Client: My target is the staphylococcal secretory antigen SsaA: MKFKKLLSRLLLATGIMFAGTFTYQNIEHTHVSHAASYNYYNRGQCTWWAYQRRAQLGKPVSNRWGNAKNWYYNAQRSGYRTGHIPRRYAVMQSTAGYYGHVAVVERVYNNGSILVSEYNYNVPLGYGTRYLSRSAARSYNYIY

My starting design is an antibody Fv: VH: EVQLLESGGGLVQPGGSLRLSCAASGFTFSSYIMHWVRQAPGKGLEWVSSIFPRVSITYYNYKVKGRFTISRDNSKNTLYLQMNSLRAEDTAVYYCARGRSFWFDIWGQGTMVTVSS VL: DIQMTQSPSSVSASVGDRVTITCRASQGINLNLAWYQQKPGKAPKLLIYAASYLQSGVPSRFSGSGSGTDFTLTISSLQPEDFATYYCQQFFKEPFTFGQGTRLEIK

Co-folded model of the target and the binder:
Amino acid sequence: MKFKKLLSRLLLATGIMFAGTFTYQNIEHTHVSHAASYNYYNRGQCTWWAYQRRAQLGKPVSNRWGNAKNWYYNAQRSGYRTGHIPRRYAVMQSTAGYYGHVAVVERVYNNGSILVSEYNYNVPLGYGTRYLSRSAARSYNYIY
Amino acid sequence: EVQLLESGGGLVQPGGSLRLSCAASGFTFSSYIMHWVRQAPGKGLEWVSSIFPRVSITYYNYKVKGRFTISRDNSKNTLYLQMNSLRAEDTAVYYCARGRSFWFDIWGQGTMVTVSS
Amino acid sequence: DIQMTQSPSSVSASVGDRVTITCRASQGINLNLAWYQQKPGKAPKLLIYAASYLQSGVPSRFSGSGSGTDFTLTISSLQPEDFATYYCQQFFKEPFTFGQGTRLEIK
């Protein structure tokens, strides 16, 4: 398996980096597209968390989608499946506010309510979770 | 009231191993990032390792990576640090801490680890 | 590593004084800074996180400000129980480093 990785293989935007070693099913996810080992989003931001969590889940997103408010559109242009119905491990995206917001759907309950994980929503620059009702959850965009 | 209680420190020879534990109470353990931070006698503070609450994301100071392993058991509200290949420079008080990110809002009392021959 | 440099190394002040401690990062860290108080023989206690947010249970005489590379902790009216060593800490990039500390002594 060229899984288990090691590699230093990171890429990027260019040969900026390189490196790596690693571990496979341990934690720290595995890699992804070009520049995949490199989280270009600022630590503490919602985009940093969503990138990190998706990479760990083996469902990478781009490290170059910019502000959260642009993620839905940029995901569509990048060939991701998108929609308005929450699914486990989807990115939940809002264009509200100057930068928008993103979170990761951790659970979807039988009644359609959800639990999300996020940074920089109720805890400045920090980790938190939220429960959202079915109707609230359906008011957001999702990147699958 | 939120409490963190470390245990497992002691005297060990270089190259040896110790396992530290931290018992948490008074809060929802599975909602917090947990950390180890150390302080050598008479010295400042040094972050050691962190582990996220519901996922297997871990972070290590490069000085301990490959020798130390952080883990947690959310069903027992307990944080662990397995320390292998110990060196004299690992001598410190080891604090368990919690946070919503990489700041440390509650700390335990610490447990002393002394590495000397 | 991001080096955190505190000034002054120590300060002596009287009860009621306004005290200011500074922290400088060797590169930009946005708002990713925390302040701690540590008394002898005790664990550190969080005072301020994200540069300016007061931790629950911390007296309002403590405040934090700054962004980028230059940060300040202010005690607006010093109390006898504020005798301690104060540390800043960045959480922008691993390893998450602390300043060397500032000892505050009450005259």
């Amino acid at each position: 398996m060229k899984f288990k990785k090691l590699l230093s293989r990171l890429l990027l935007a260019t040969g900026i980096m390189f490196a790596g070693t690693f571990t496979y099913q341990n934690i720290e996810h595995t890699h992804v597209s070009h520049a995949a080992s490199y989280n270009y989003y600022n630590r503490g931001q919602c985009t940093w968390w969503a990138y990190q969590r998706r990479a760990q889940l083996g469902k990478p997103v781009s490290n170059r989608w910019g502000n959260a408010k642009n993620w839905y559109y940029n995901a569509q242009r990048s060939g991701y499946r998108t929609g308005h119905i929450p699914r486990r491990y989807a990115v939940m995206q809002s264009t509200a506010g100057y930068y928008g917001h993103v979170a990761v759907v951790e659970r979807v309950y039988n009644n359609g309510s959800i639990l999300v994980s996020e940074y920089n929503y109720n805890v400045p620059l920090g980790y938190g979770t939220r429960y959202l009702s079915r109707s609230a959850a359906r008011s957001y965009n999702y990147i699958y | 009231e939120v409490q963190l209680l470390e245990s497992g420190g002691g005297l060990v020879q270089p190259g040896g191993s110790l396992r530290l534990s931290c018992a948490a109470s008074g809060f929802t353990f599975s909602s917090y990032i947990m950390h180890w931070v150390r302080q050598a006698p008479g010295k400042g503070l040094e972050w050691v390792s962190s582990i996220f609450p519901r996922v297997s994301i871990t972070y290590y100071n490069y000085k301990v990576k490959g020798r130390f392993t952080i883990s947690r058991d959310n069903s027992k509200n307990t944080l662990y640090l397995q320390m292998n290949s110990l060196r004299a420079e690992d001598t410190a008080v080891y604090y368990c801490a919690r946070g919503r990110s990489f700041w440390f809002d509650i700390w335990g009392q610490g447990t002393m680890v002394t590495v000397s021959s | 590593d991001i080096q955190m440099t505190q000034s002054p190394s120590s300060v002596s002040a009287s009860v009621g004084d306004r005290v200011t401690i500074t922290c400088r990062a060797s590169q930009g860290i946005n708002l990713n800074l925390a302040w701690y108080q540590q008394k002898p023989g005790k664990a550190p206690k969080l005072l301020i996180y994200a540069a300016s947010y007061l931790q629950s249970g911390v007296p309002s005489r403590f405040s934090g400000s700054g962004s980028g590379t230059d940060f300040t902790l202010t005690i607006s009216s010093l109390q006898p129980e504020d005798f301690a060593t104060y540390y800043c800490q960045q959480f922008f990039k691993e390893p998450f480093t602390f300043g060397q500390g500032t000892r505050l002594e009450i005259k």

How does it sit?

Consultant: The structures and binding outcomes here are all computed, not measured. Numbering runs sequentially along each chain, and binder residues carry VH or VL. CDR-H2 lies against the target's helical W49, Q52, R53 and Q56. CDR-H3 meets target Y119 and the stretch from V123 to Y127. VH F102 joins VL N32, F92, E94 and F96 around target R43.

Client: Does VH R100V with VL Y49K weaken or strengthen binding?

Consultant: It greatly weakens predicted binding. VH R100 originally rests against target V123 and shares a backbone hydrogen bond with Y127, while VL Y49 grazes target P124. The mutant has no reliable pose, so its contacts are unknown.

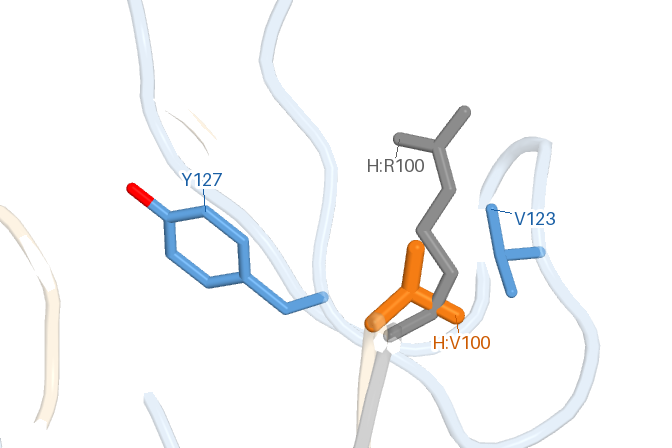
VH R100V overlaid on the earlier pose near target V123 and Y127, with the old side chain gray, the new orange and target residues blue. Throughout, dashed lines are the polar contacts of just the one model drawn; only those that persist from model to model count as bonds in the text.

Client: What's the effect of VH R100V alone?

Consultant: Negative, by prediction. Valine keeps both contacts, but the binder shifts, and VH S101 leaves target Y119 to hydrogen-bond with the L125 backbone. A branched side chain may seat this loop less well.

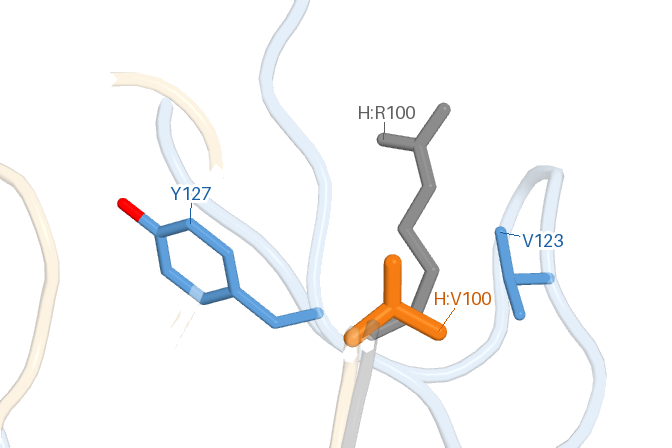
VH R100V beside target V123 and Y127.

Client: With VH R54W, I57L and S101F, is binding tighter or looser than in the running best?

Consultant: Much looser, as modelled, with no dependable pose. Beforehand, VH R54 has no stable contact, VH I57 touches target W49 and Q56, and VH S101 hydrogen-bonds to target Y119. Phenylalanine removes that serine hydroxyl and adds bulk, a plausible cause, though the edits aren't separated.

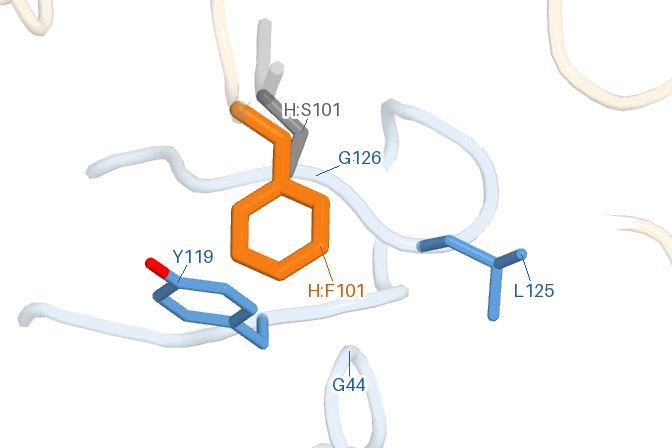
VH S101F among target Y119, L125 and G126.

Client: In which direction does VH Y59V push binding?

Consultant: Sharply downward in the prediction. The tyrosine hydrogen-bonds to target Q52, which valine's short, nonpolar side chain cannot do. The mutant can't be placed confidently, suggesting that the tyrosine's reach or hydroxyl matters.

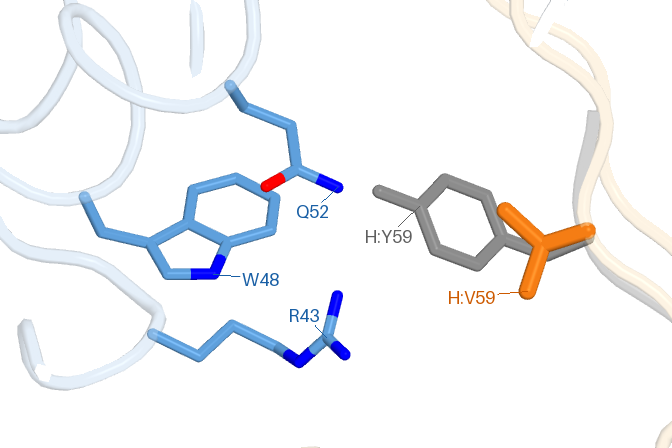
VH Y59V overlaid on the earlier pose near target R43, W48 and Q52.

Client: Is the VH R54I mutant a stronger binder than the running best?

Consultant: Yes, it is predicted to be stronger, and becomes the running best. Where arginine has no steady partner, isoleucine packs against target E106 and Y127. A compact hydrophobic group probably settles beside that aromatic ring more readily than a long, flexible, charged one.

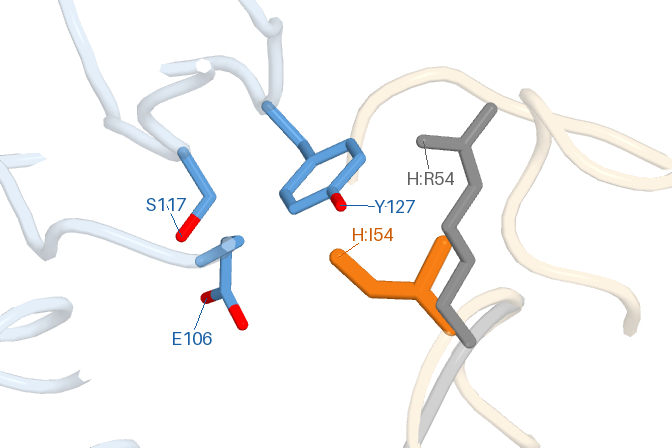
VH R54I near target E106 and Y127, with the old binder overlaid on the new pose.

Client: Is VH R100H worth synthesizing for tighter binding?

Consultant: No, it is expected to bind worse. Histidine preserves the contacts with target V123 and Y127, while elsewhere VH V55 loses touch with target Q56. Those contacts don't really explain the drop.

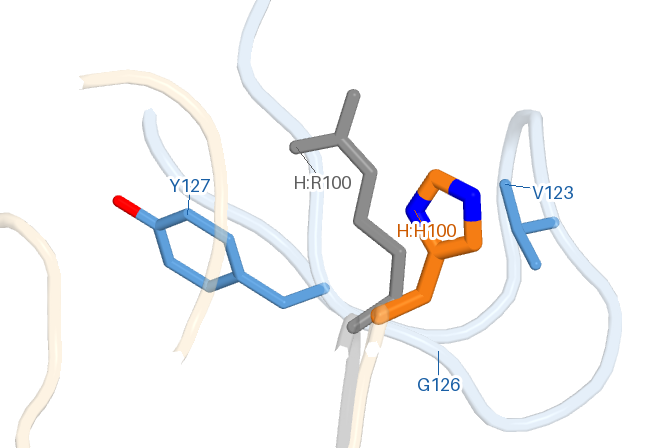
VH R100H beside target V123, G126 and Y127.

Client: Do VH P53F, VH R100W and VL N32W together weaken or strengthen binding?

Consultant: They weaken it severely in the model, leaving no trustworthy pose. In the running best, VH P53 lies against target Y127, VH R100 meets target V123 and Y127, and VL N32 hydrogen-bonds to the backbone of target R43. Three large rings may overcrowd these occupied sites, but none can be singled out.

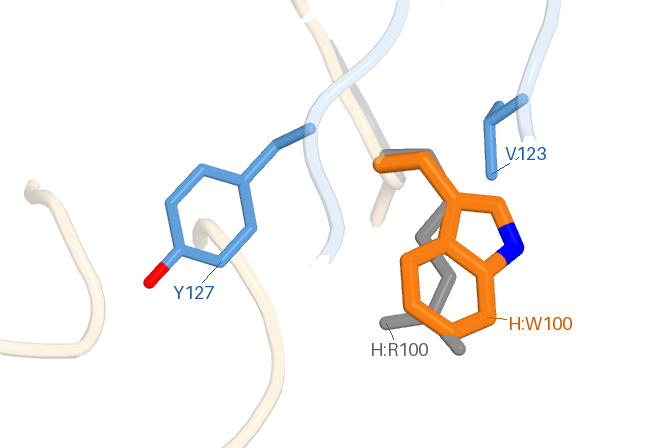
VH R100W overlaid on the earlier pose near target V123 and Y127.

Client: Briefly, what's the effect of VH V55D, VH S101F and VL F92T?

Consultant: Strongly negative, as computed. Before the edits, VH V55 touches target R53 and Q56, VH S101 bonds to target Y119, and the VL F92 backbone bonds to target R43. The new pose is too uncertain to read. Both mutants containing VH S101F fare this way, which casts suspicion on it without isolating it.

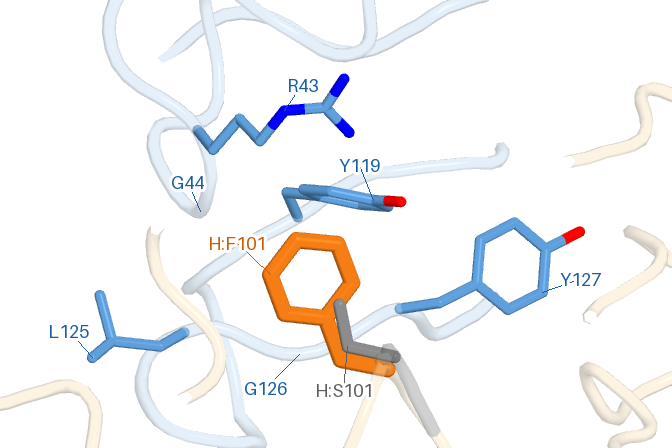
VH S101F amid target R43, Y119, L125 and Y127.

Client: Does VH W103L with VL F92D bind more tightly or more loosely than the running best?

Consultant: Far more loosely, the prediction says. The tryptophan spans target V123, L125 and G126, whereas leucine finds no lasting contact. The binder shifts, pulling VH V55 off target R53 and Q56. VL D92 retains the backbone bond to target R43, so losing the broad ring seems the likelier cause.

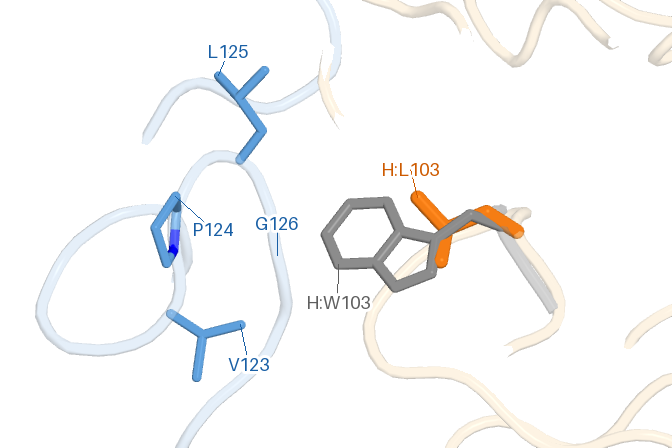
VH W103L beside target V123, P124, L125 and G126.

Client: Which way do VH V55D and VL N30Y push binding?

Consultant: Upward, by prediction, and both enter the running best. VH V55 simply rests on target R53 and Q56, while aspartate forms a salt bridge with the positive R53 and bonds to Q56 through its backbone. VL Y30 packs against target N42, which the asparagine only brushes. Either edit could contribute.

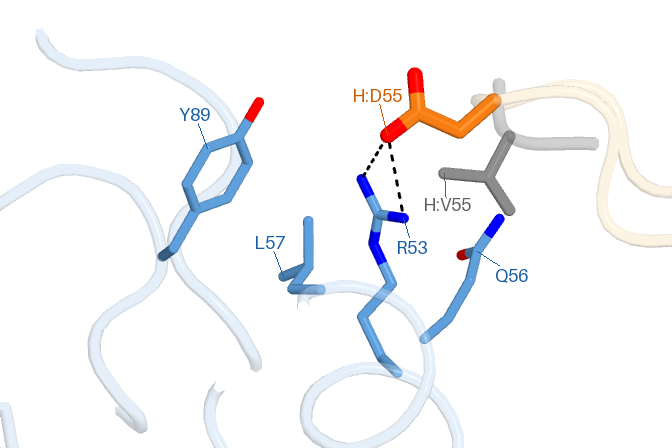
VH V55D near target R53 and Q56.

Client: Is VH I33F with VH R100H stronger than the running best?

Consultant: No, it is modelled as far weaker. VH F33 touches target Y127 as isoleucine does, and VH H100 adds a hydrogen bond to that residue's backbone. Yet the pose moves, and VH F52 loses target Y119. The new ring may compete with VH F52 for room, and the histidine is already unfavorable alone.

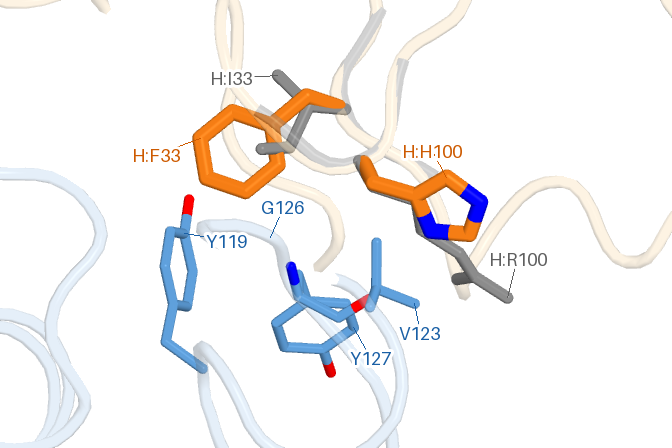
VH R100H and I33F near target Y119, V123 and Y127, with the old binder overlaid on the new pose.

Client: Is a mutant combining VH I33F, VH R100H and VL F92L worth making?

Consultant: No, its predicted binding is much worse. VH F33 now reaches target Y119 as well as Y127, but the pose shifts, VH F52 again loses Y119, and VH Y59 loses its bond to target Q52. VL L92 keeps the backbone bond to target R43 but gives up packing on N42.

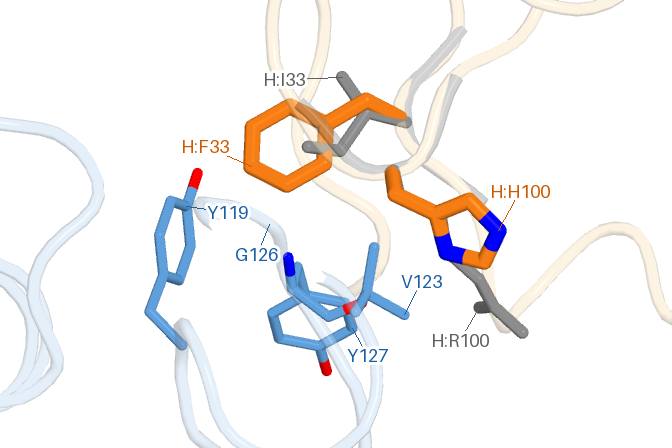
VH R100H and I33F beside target Y119, G126 and Y127, with the old binder overlaid on the new pose.

Client: Do VH I33F, VH F52G and VL F92L weaken or strengthen binding?

Consultant: They strengthen predicted binding, and all three join the running best. VH G52 gives up the old ring's contacts with target W49, Y119 and Y127, while VH position 33 switches from Y127 to Y119. VH D55 loses its salt bridge but packs against target W49 and Q56, and VL L92 keeps the backbone bond to target R43. Removing one ring plausibly makes room for the other. However, this mutant also retains VH R100, unlike the previous two, so that remains an inference.

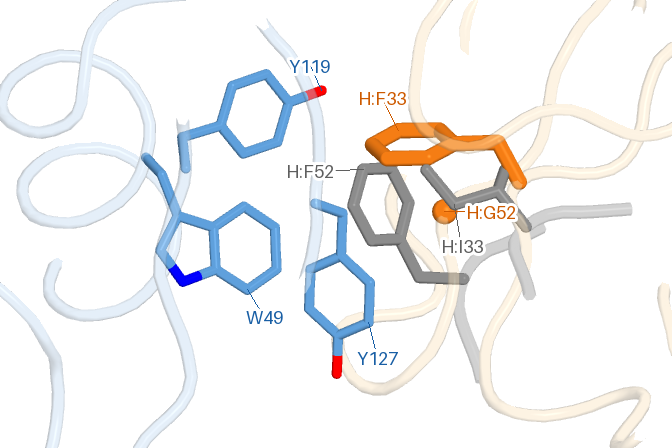
VH I33F and F52G near target W49, Y119 and Y127.

Client: In short, what's the effect of VH I57V, VH F102H and VL L92R?

Consultant: Heavily negative in the model. VH I57 packs against target Q52 and Q56, but valine scarcely reaches Q56. VH F102 lies against target R43 and W48, but histidine merely skims R43. VL R92 bonds to target N42 instead of R43. Lost packing and a positive charge near R43 could both hurt.

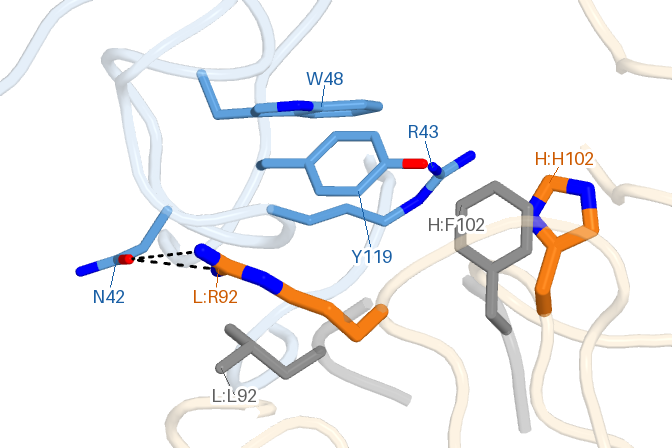
VL L92R and VH F102H near target N42, R43 and W48.

Client: Is VH S31F with VH F102N tighter or looser than the running best?

Consultant: Much looser, as predicted. VH position 31 hardly meets target Y127 with either residue. VH N102 hydrogen-bonds to target R43 but gives up the ring's packing on R43 and W48. This suggests that a polar contact cannot replace an aromatic face against that arginine, though the edit isn't isolated.

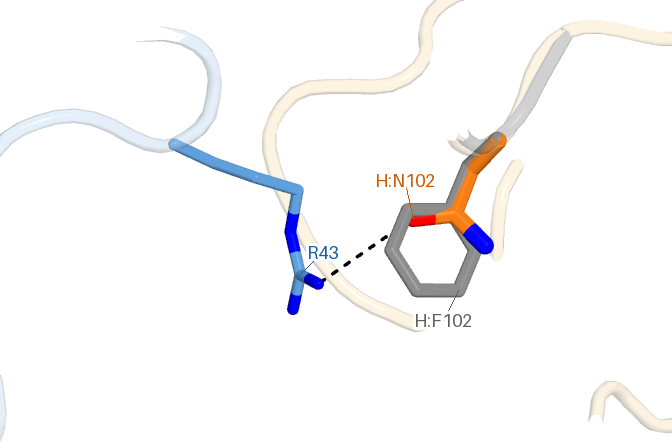
VH F102N beside target R43, with the old binder overlaid on the new pose.

Client: In which direction does VL Y30N push binding?

Consultant: Nowhere much; predicted binding stays about level, and the running best keeps its tyrosine. Reverting sacrifices packing and a hydrogen bond with target N42, so those seem dispensable. That points to VH V55D for the earlier paired gain, although the surrounding design now differs.

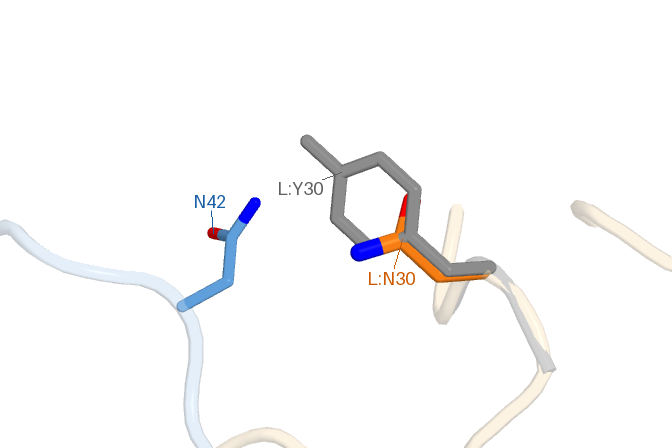
VL Y30N beside target N42.

Client: Which design is best overall?

Consultant: The one carrying VH I33F, F52G, R54I and V55D with VL N30Y and F92L. It is predicted to bind far better than the start, with a confidently modelled interface. Its sequence is: VH: EVQLLESGGGLVQPGGSLRLSCAASGFTFSSYFMHWVRQAPGKGLEWVSSIGPIDSITYYNYKVKGRFTISRDNSKNTLYLQMNSLRAEDTAVYYCARGRSFWFDIWGQGTMVTVSS VL: DIQMTQSPSSVSASVGDRVTITCRASQGIYLNLAWYQQKPGKAPKLLIYAASYLQSGVPSRFSGSGSGTDFTLTISSLQPEDFATYYCQQFLKEPFTFGQGTRLEIK

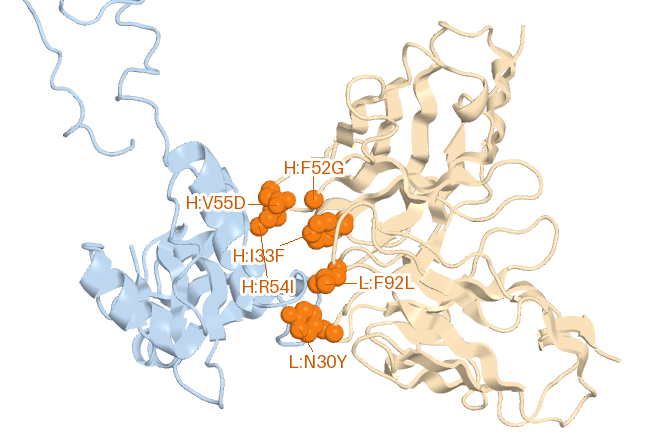
The final complex, with the target pale blue, the binder pale orange and side chains that differ from the start as orange spheres.

Client: What does this target want from a binder?

Consultant: The predictions favor keeping CDR-H3 intact: arginine at VH 100 against target V123 and Y127, a small hydroxyl at VH 101 for Y119, an aromatic ring at VH 102 for R43 and W48, and tryptophan at VH 103 across V123, L125 and G126. Of these, only the arginine is supported by single edits. VL N32, E94 and F96 surround target R43 with a hydrogen bond, an opposite charge and a ring, while VL 30 is more forgiving.

Along the target's helix, they favor hydrophobic isoleucine at VH 54, probably aspartate at VH 55, and tyrosine at VH 59 reaching target Q52. Phenylalanine at VH 33 suits target Y119 in a design with glycine at VH 52 and the arginine retained. They argue against adding bulky rings at occupied sites, shrinking the CDR-H3 aromatics, or trading broad packing for an extra hydrogen bond.